# Mutating a minibinder against a Parabacteroides antitoxin

The target is the antitoxin component of a Parabacteroides toxin-antitoxin system.

Target sequence: MQFIFKDQITDKLLFVIQRFELALKRTSDVADCDDLLRTPEGVDLFDATCMRIQTIGETLKQIDTETKEKLLVYYPGIPWRKIFAMRNIISHEYLSVDPEIITDIVKHNLSPLLVVLYRIQDDLNAGKHDAIFG

Starting binder: SNVDYLGLVDQLTPEELEEKFKMVAKAPKMKEFVELMIKYQETFDIEIYDKGWAVADSMNELELIVLYGMLRKINLDENYTFETFLKALEAQ

Backbone model:
């Protein structure tokens, strides 16, 4: 019997939530992709945002793998596989990520996903999924 | 209170899961759940999401095994969606 350690999962989820909150806070004034392109400060924000999105995708993939695909399945409606694949958007060999895609992610996609991440955290703290941990 | 339905699904062959799907595909709760998830994806309204899971909570064991089998497929296969699942239900 393999053990899945709840504390490790909740720690990773907290990390992801904190990175989501930071990405949303730092991009709150982005109106369009030019805000990420035209100035050194905008480019710095673009790079940081890409790194945060990559890290979020990697950590959510780790959560999915370490829970043996038994946790995130309870939160359908989120395109988890597309989110995991987004870690491939930002590889060091493809650092010319499309700023329009990043802009769309931060303006339209992060907030709904963050709401679900808070629900997952609340459910874990309430013991809802304790049957998967050992 | 929390049965490991995904563990039960993992004990089934694809053929066994398909047979169980055919047994429950006309159950109204299955279609109602799927329609609520599609609506949730369009709105991100957490009350619609909770309503969907309230429907799932009322399902019997066979329905839940099939539901979780299909949810796993949606999670693992980028080409399988709630709309695909709805079409499969309607084809029965």
């Amino acid at each position: 019997m393999q053990f899945i350690f709840k504390d490790q999962i909740t720690d990773k989820l907290l990390f992801v939530i904190q990175r989501f909150e930071l990405a949303l806070k730092r991009t709150s004034d982005v109106a369009d992709c030019d805000d990420l392109l035209r100035t050194p400060e905008g480019v710095d924000l673009f790079d940081a945002t890409c790194m945060r999105i990559q890290t979020i995708g990697e950590t959510l993939k780790q959560i999915d793998t370490e829970t043996k695909e038994k946790l995130l399945v309870y939160y359908p409606g989120i395109p988890w596989r597309k989110i995991f694949a987004m870690r491939n958007i930002i590889s060091h060999e493809y650092l010319s990520v499309d700023p329009e895609i990043i802009t769309d992610i931060v303006k339209h996609n992060l907030s709904p996903l963050l709401v679900v991440l808070y629900r997952i955290q609340d459910d874990l703290n309430a013991g809802k999924h304790d049957a998967i941990f050992g | 209170s929390n049965v490991d339905y995904l563990g039960l699904v993992d004990q089934l062959t694809p053929e066994e899961l398909e047979e169980k799907f055919k047994m429950v595909a006309k159950a109204p709760k299955m279609k109602e759940f799927v329609e609520l998830m599609i609506k949730y994806q369009e709105t991100f309204d957490i009350e619609i999401y909770d309503k969907g899971w309230a429907v799932a909570d009322s399902m019997n064991e066979l329905e839940l095994i099939v539901l979780y089998g299909m949810l796993r497929k949606i999670n693992l296969d980028e080409n399988y969606t709630f709309e695909t699942f709805l079409k499969a239900l309607e084809a029965q």

All structures and binding changes here are computed predictions, not experimental observations.

## Mutant 1: L6→Y, M37→Q, L76→I

As long as it includes L6→Y, M37→Q and L76→I, the binder is predicted to fall far below the starting design, which remains the running best. Originally, binder L6 rests against target K70 and V73, M37 grazes target P76, and the L76 backbone hydrogen-bonds to target R81. The mutant cannot be placed reliably on the target, so no single mutation can be blamed.

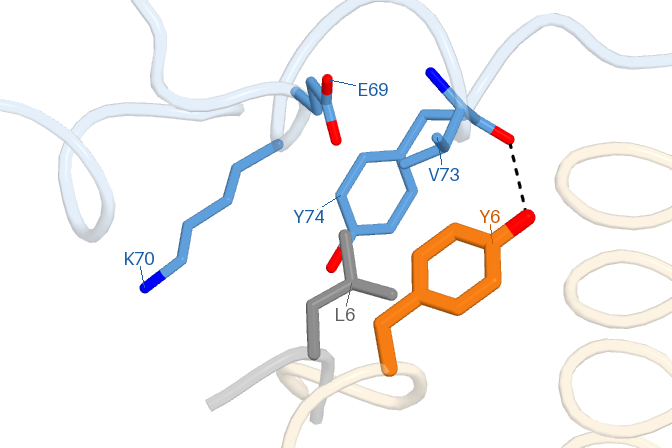
L6→Y, with the old side chain gray, the new one orange, and target E69, K70, V73 and Y74 blue. Dashes in these pictures mark polar contacts in a single prediction; a bond that most other predictions lack is treated as absent in the text.

## Mutant 2: N2→Q, M37→L, Y40→L

The model says N2→Q, M37→L and Y40→L leave binding about the same, and they are not kept. Binder Q2 forms hydrogen bonds with target K128 and H129, L37 settles against target P76, and L40 covers target G77 as tyrosine did. Losses elsewhere, including binder D4's salt bridge to target K70, may offset the gains.

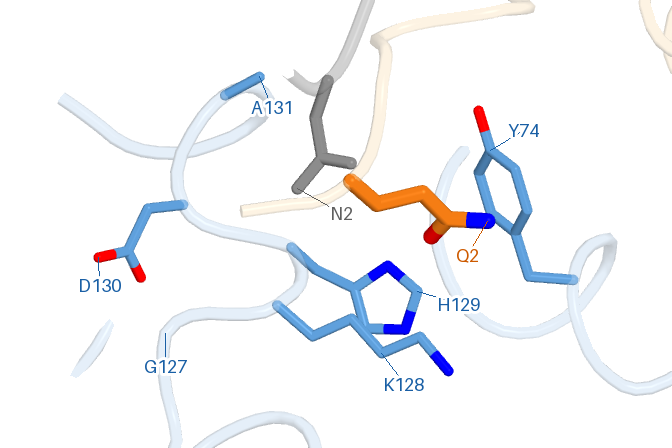
N2→Q beside target Y74, K128 and H129.

## Mutant 3: L6→M, F44→D, L71→Y

Here is the binder carrying L6→M, F44→D and L71→Y, which is predicted to bind far worse than the running best and is dropped. No dependable complex emerges. In the running best, binder L6 meets target K70 and V73, while F44 and L71 lie against target P112 and P76, respectively. Aspartate probably suits a nonpolar proline ring poorly, and tyrosine may crowd the space leucine filled.

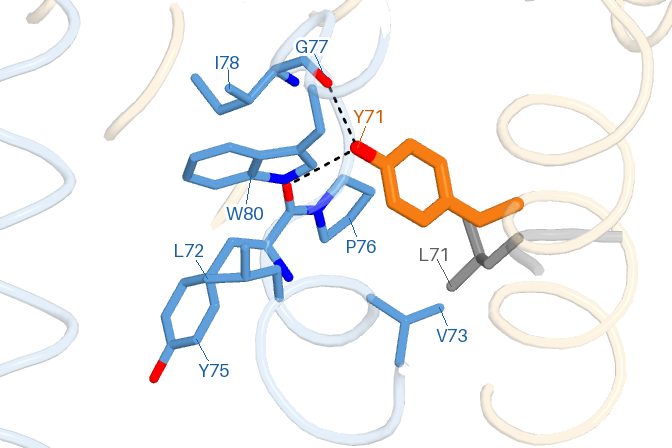
L71→Y near target V73, P76 and W80.

## Mutant 4: I46→M, R72→K, F82→Y

With I46→M, R72→K and F82→Y included, the binder is expected to track the running best closely, so nothing carries forward. Binder position 46 shifts from target R119 to V115, and position 72 stays peripheral. Binder Y82 trades contact with target P76 for a hydrogen bond to the target G77 backbone. Together, these rearrangements bring no clear benefit.

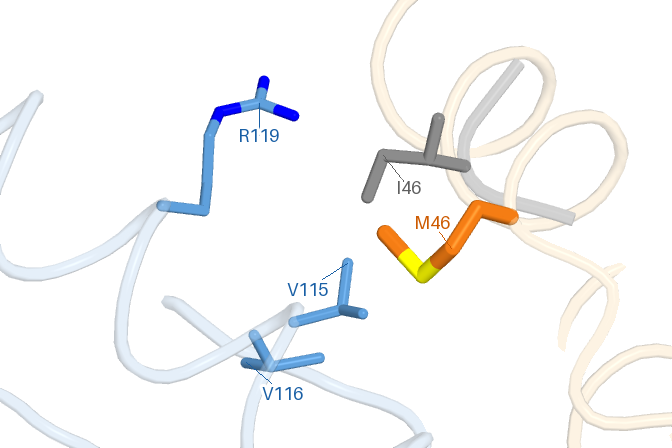
I46→M beside target V115, V116 and R119.

## Mutant 5: N2→D, E78→Q

According to the model, N2→D and E78→Q weaken the interface, and the running best stands. Both binder residues sit in loops, N2 skimming the area around target K128 and E78 brushing target R81. The mutant's placement is uncertain, and such faint contacts do not explain the decline.

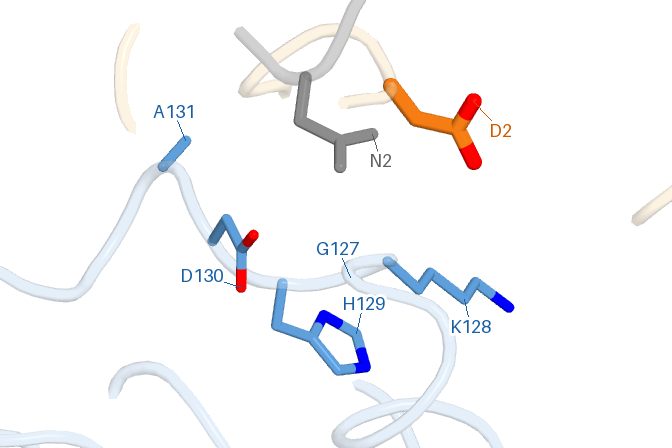
N2→D near target K128, D130 and A131.

## Mutant 6: N2→E, Y49→I, R72→L

This binder carries N2→E, Y49→I and R72→L, and roughly matches the running best in predicted binding without replacing it. In helix 4, binder Y49 hydrogen-bonds to the target Y74 backbone and leans on target Y75 and P76, whereas I49 touches target G77. Binder E2 remains marginal, and L72 has no lasting contact. The tyrosine's hydrogen bond seems dispensable here.

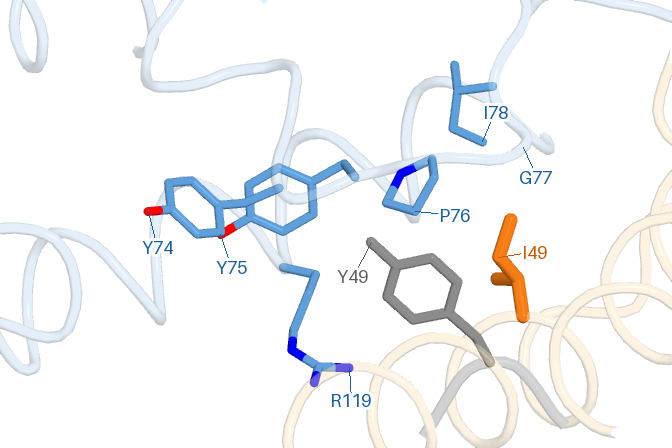
Y49→I beside target Y74, Y75, P76 and G77.

## Mutant 7: L76→R, E78→L

As long as L76→R and E78→L are both present, predicted binding stays level with the running best, and neither is adopted. Binder position 76 exchanges its backbone hydrogen bond to target R81 for a salt bridge with target E69, while binder L78 lies along target R81. The trade appears roughly even.

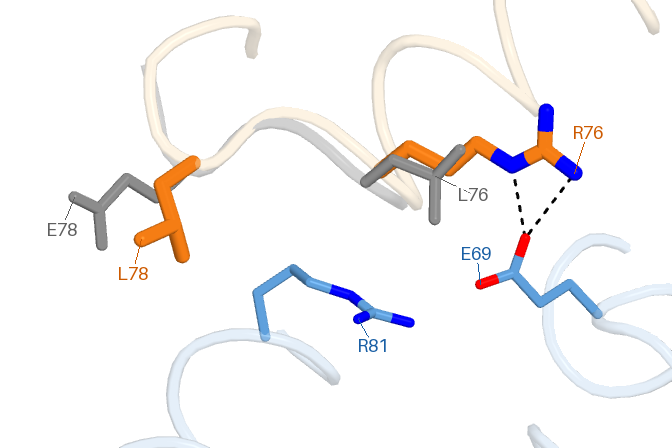
L76→R and E78→L with target E69 and R81.

## Mutant 8: D50→R, Y68→M, F82→V

The model says D50→R, Y68→M and F82→V greatly weaken the interface, so they are discarded. Beforehand, binder D50 forms a salt bridge with target R119, and the Y68 and F82 rings meet target Y74 and P76. With no trustworthy mutant structure, repulsion between arginines and lost aromatic packing are both plausible causes.

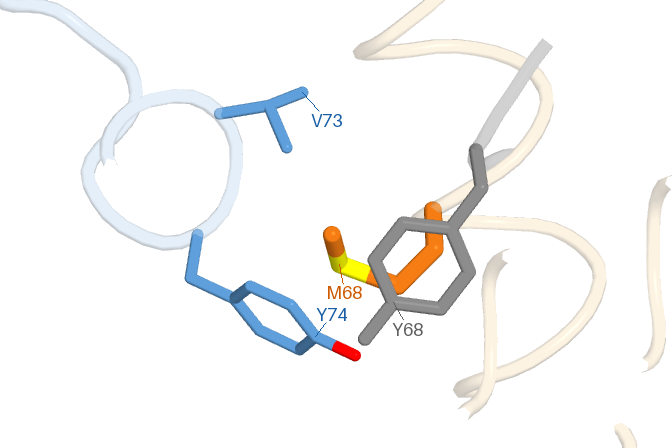
Y68→M beside target V73 and Y74.

## Mutant 9: D10→N, D50→L

Consider the binder carrying D10→N and D50→L, which falls far short of the running best in predicted binding and is set aside. Its position on the target is unresolved. Both mutations remove a negative charge near a positive one. Binder D10 only grazes target K70, so losing D50's salt bridge to target R119 is the likelier cause, though it is not isolated.

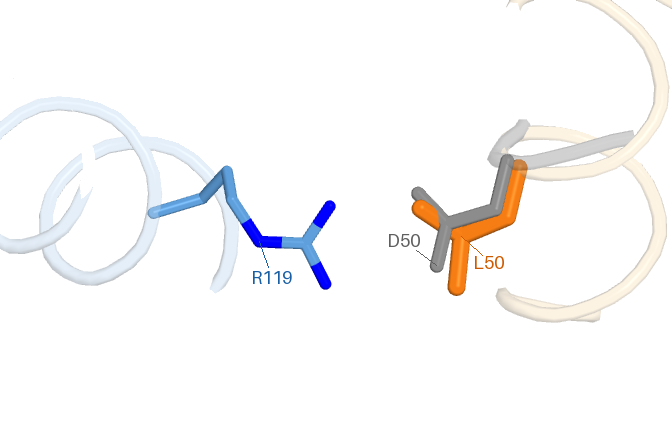
D50→L near target R119, with the mutant laid onto the earlier design's pose.

## Mutant 10: R72→T, N75→W, L76→D

With R72→T, N75→W and L76→D in place, the binder is expected to underperform the running best, which is retained. All three lie in binder helix 5, where R72 is peripheral, N75 touches target V73 and the L76 backbone bonds to target R81. The mutant has no convincing placement. Tryptophan may be too bulky, or aspartate may repel nearby target E69.

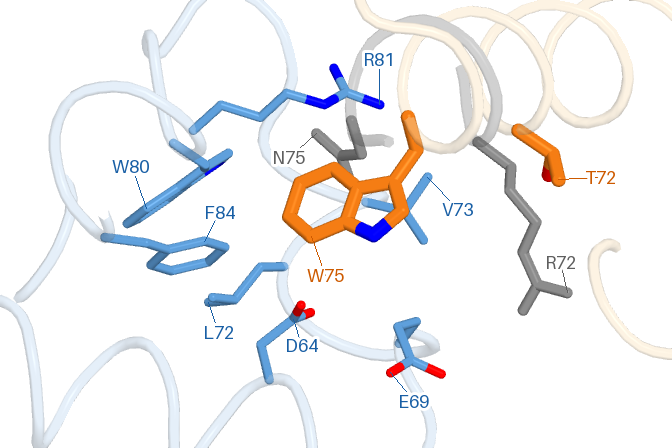
N75→W and R72→T near target D64, E69, V73 and W80.

## Mutant 11: Y40→F, N75→H

The model says Y40→F and N75→H greatly strengthen the interface, and this mutant becomes the running best. In helix 3, binder F40 keeps the contact with target G77 and adds target I78. Where binder N75 met only target V73, H75 also lies against target D64, E69 and W80. It hydrogen-bonds to target D64 and, through its backbone, to target R81. Elsewhere, binder D10 takes over from D4 in the salt bridge to target K70.

Histidine's compact polar ring plausibly suits a site that mixes acidic and nonpolar groups, although the two mutations share the credit.

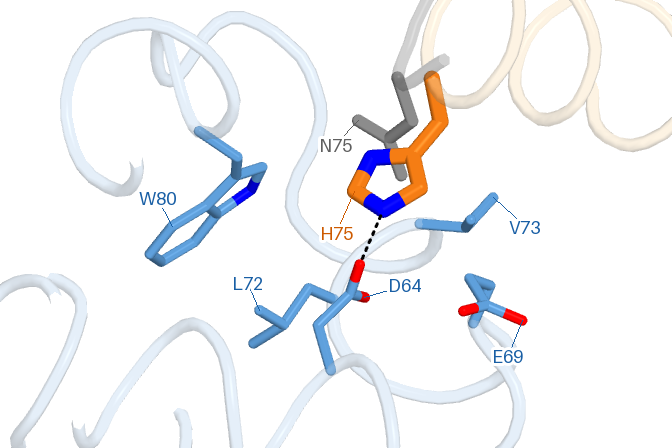
N75→H among target D64, E69, V73 and W80.

## Mutant 12: F33→I, M37→I, F44→W

Here the binder carries F33→I, M37→I and F44→W, and is predicted to outperform the running best, which it replaces. In helix 3, binder I33 loses touch with target P76, while I37 maintains it. In the following loop, binder F44 met target P79 and P112, and W44 additionally reaches target I78, N109 and L113. The broader ring probably covers this largely nonpolar patch more fully, but its effect is not tested alone.

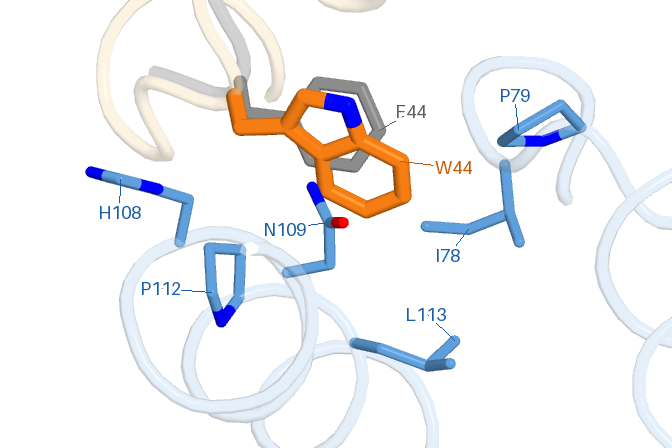
F44→W against target I78, P79, N109, P112 and L113.

## Mutant 13: Y5→I, W44→M, R72→I

As long as it includes Y5→I, W44→M and R72→I, the binder is predicted to trail the running best by a wide margin, so none is kept. Binder Y5 packs against target Y74 and makes a backbone hydrogen bond to it, whereas I5 scarcely reaches it. Binder M44 retains only target P112, and position 72 stays marginal. Losing either aromatic side chain could account for the drop.

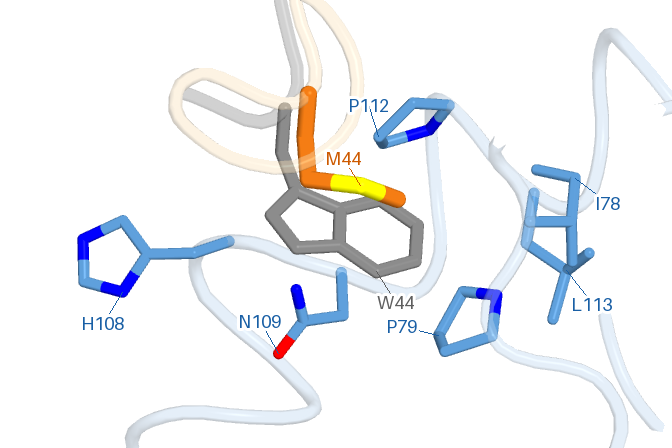
W44→M near target I78, P79, N109 and P112.

## Mutant 14: D50→A, L71→M, H75→K

In the model, D50→A, L71→M and H75→K weaken the interface, and the running best is unchanged. Binder A50 gives up the salt bridge to target R119, while M71 keeps target P76 and adds target Y74. Binder K75 forms a salt bridge with target D64 but loses histidine's contacts with target E69 and F84. The new interactions apparently fail to repay the losses.

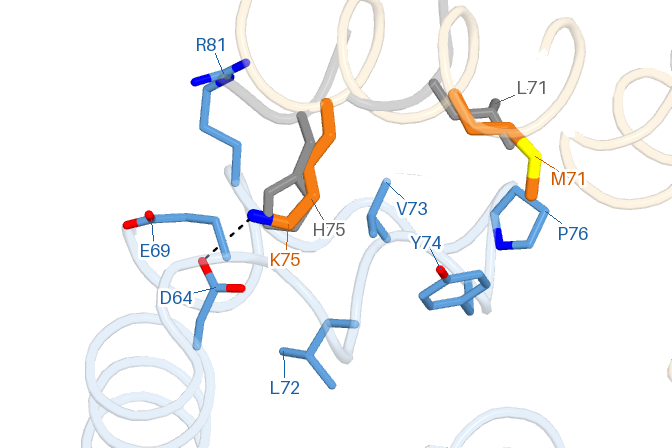
H75→K and L71→M with target D64, E69, Y74 and P76.

## Mutant 15: I37→M, W53→M, F82→Y

This binder carries I37→M, W53→M and F82→Y, and beats the running best in predicted binding, so all three carry forward. Restored binder M37 spans target P76 and G77, and position 53 moves from target Y75 to P76. Binder F82 only brushed target P76, but Y82 hydrogen-bonds to the target G77 backbone. Flexible methionines may mould well around this target loop. F82→Y also appears in neutral mutant 4, so any benefit from it may depend on its neighbours.

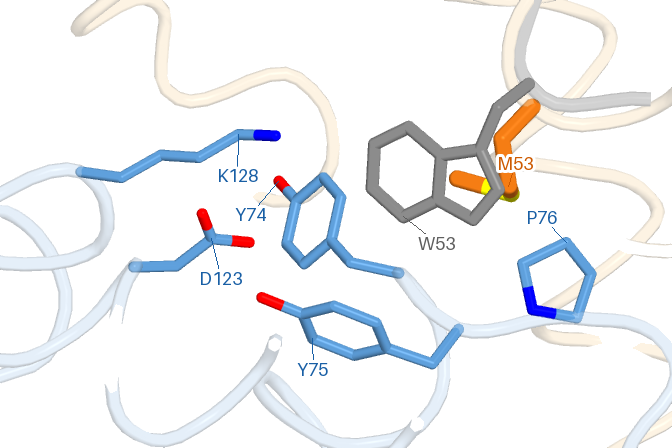
W53→M beside target Y74, Y75 and P76.

## Mutant 16: I33→F, Y49→F

With I33→F and Y49→F included, the binder is expected to stay close to the running best, and neither is adopted. Binder F33 regains contact with target P76, while F49 keeps target V116 but loses target I78. These changes may cancel, or each may matter little.

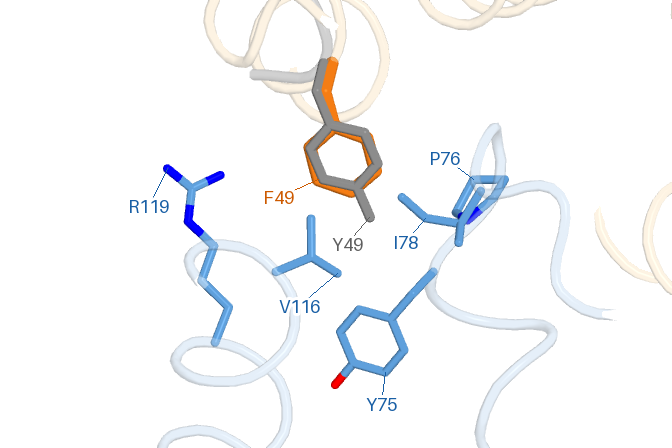
Y49→F near target P76, I78 and V116.

## The overall best

Mutant 15 ranks highest, with a confidently modelled interface and far better predicted binding than the start. It carries F33→I, Y40→F, F44→W, W53→M, N75→H and F82→Y.

Final binder: SNVDYLGLVDQLTPEELEEKFKMVAKAPKMKEIVELMIKFQETWDIEIYDKGMAVADSMNELELIVLYGMLRKIHLDENYTYETFLKALEAQ

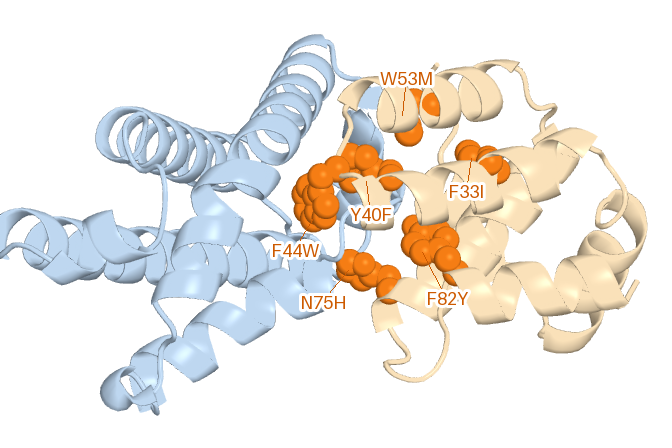
The final complex, with the target pale blue, the binder pale orange and side chains that differ from the start as orange spheres.

## What this target wants

The predictions favor nonpolar packing around the target's P76–G77–I78 loop, supplied by binder M37, F40, M53 and L71, with Q41 and Y82 hydrogen-bonding to the target G77 backbone. They also favor a broad aromatic ring at binder position 44, facing target P79 and P112, and histidine at binder position 75, between target D64 and W80. An acidic side chain at binder position 50 complements target R119, while binder Y5, L6 and Y68 pack around target Y74.

Because the mutations come in groups, these preferences are inferences. The predictions disfavor combinations that remove binder D50's charge, take the ring from binder position 5, 44 or 68, replace L6 or L71, or put tryptophan or lysine at position 75. Binder positions 33, 46 and 49 appear more tolerant of nonpolar substitutions.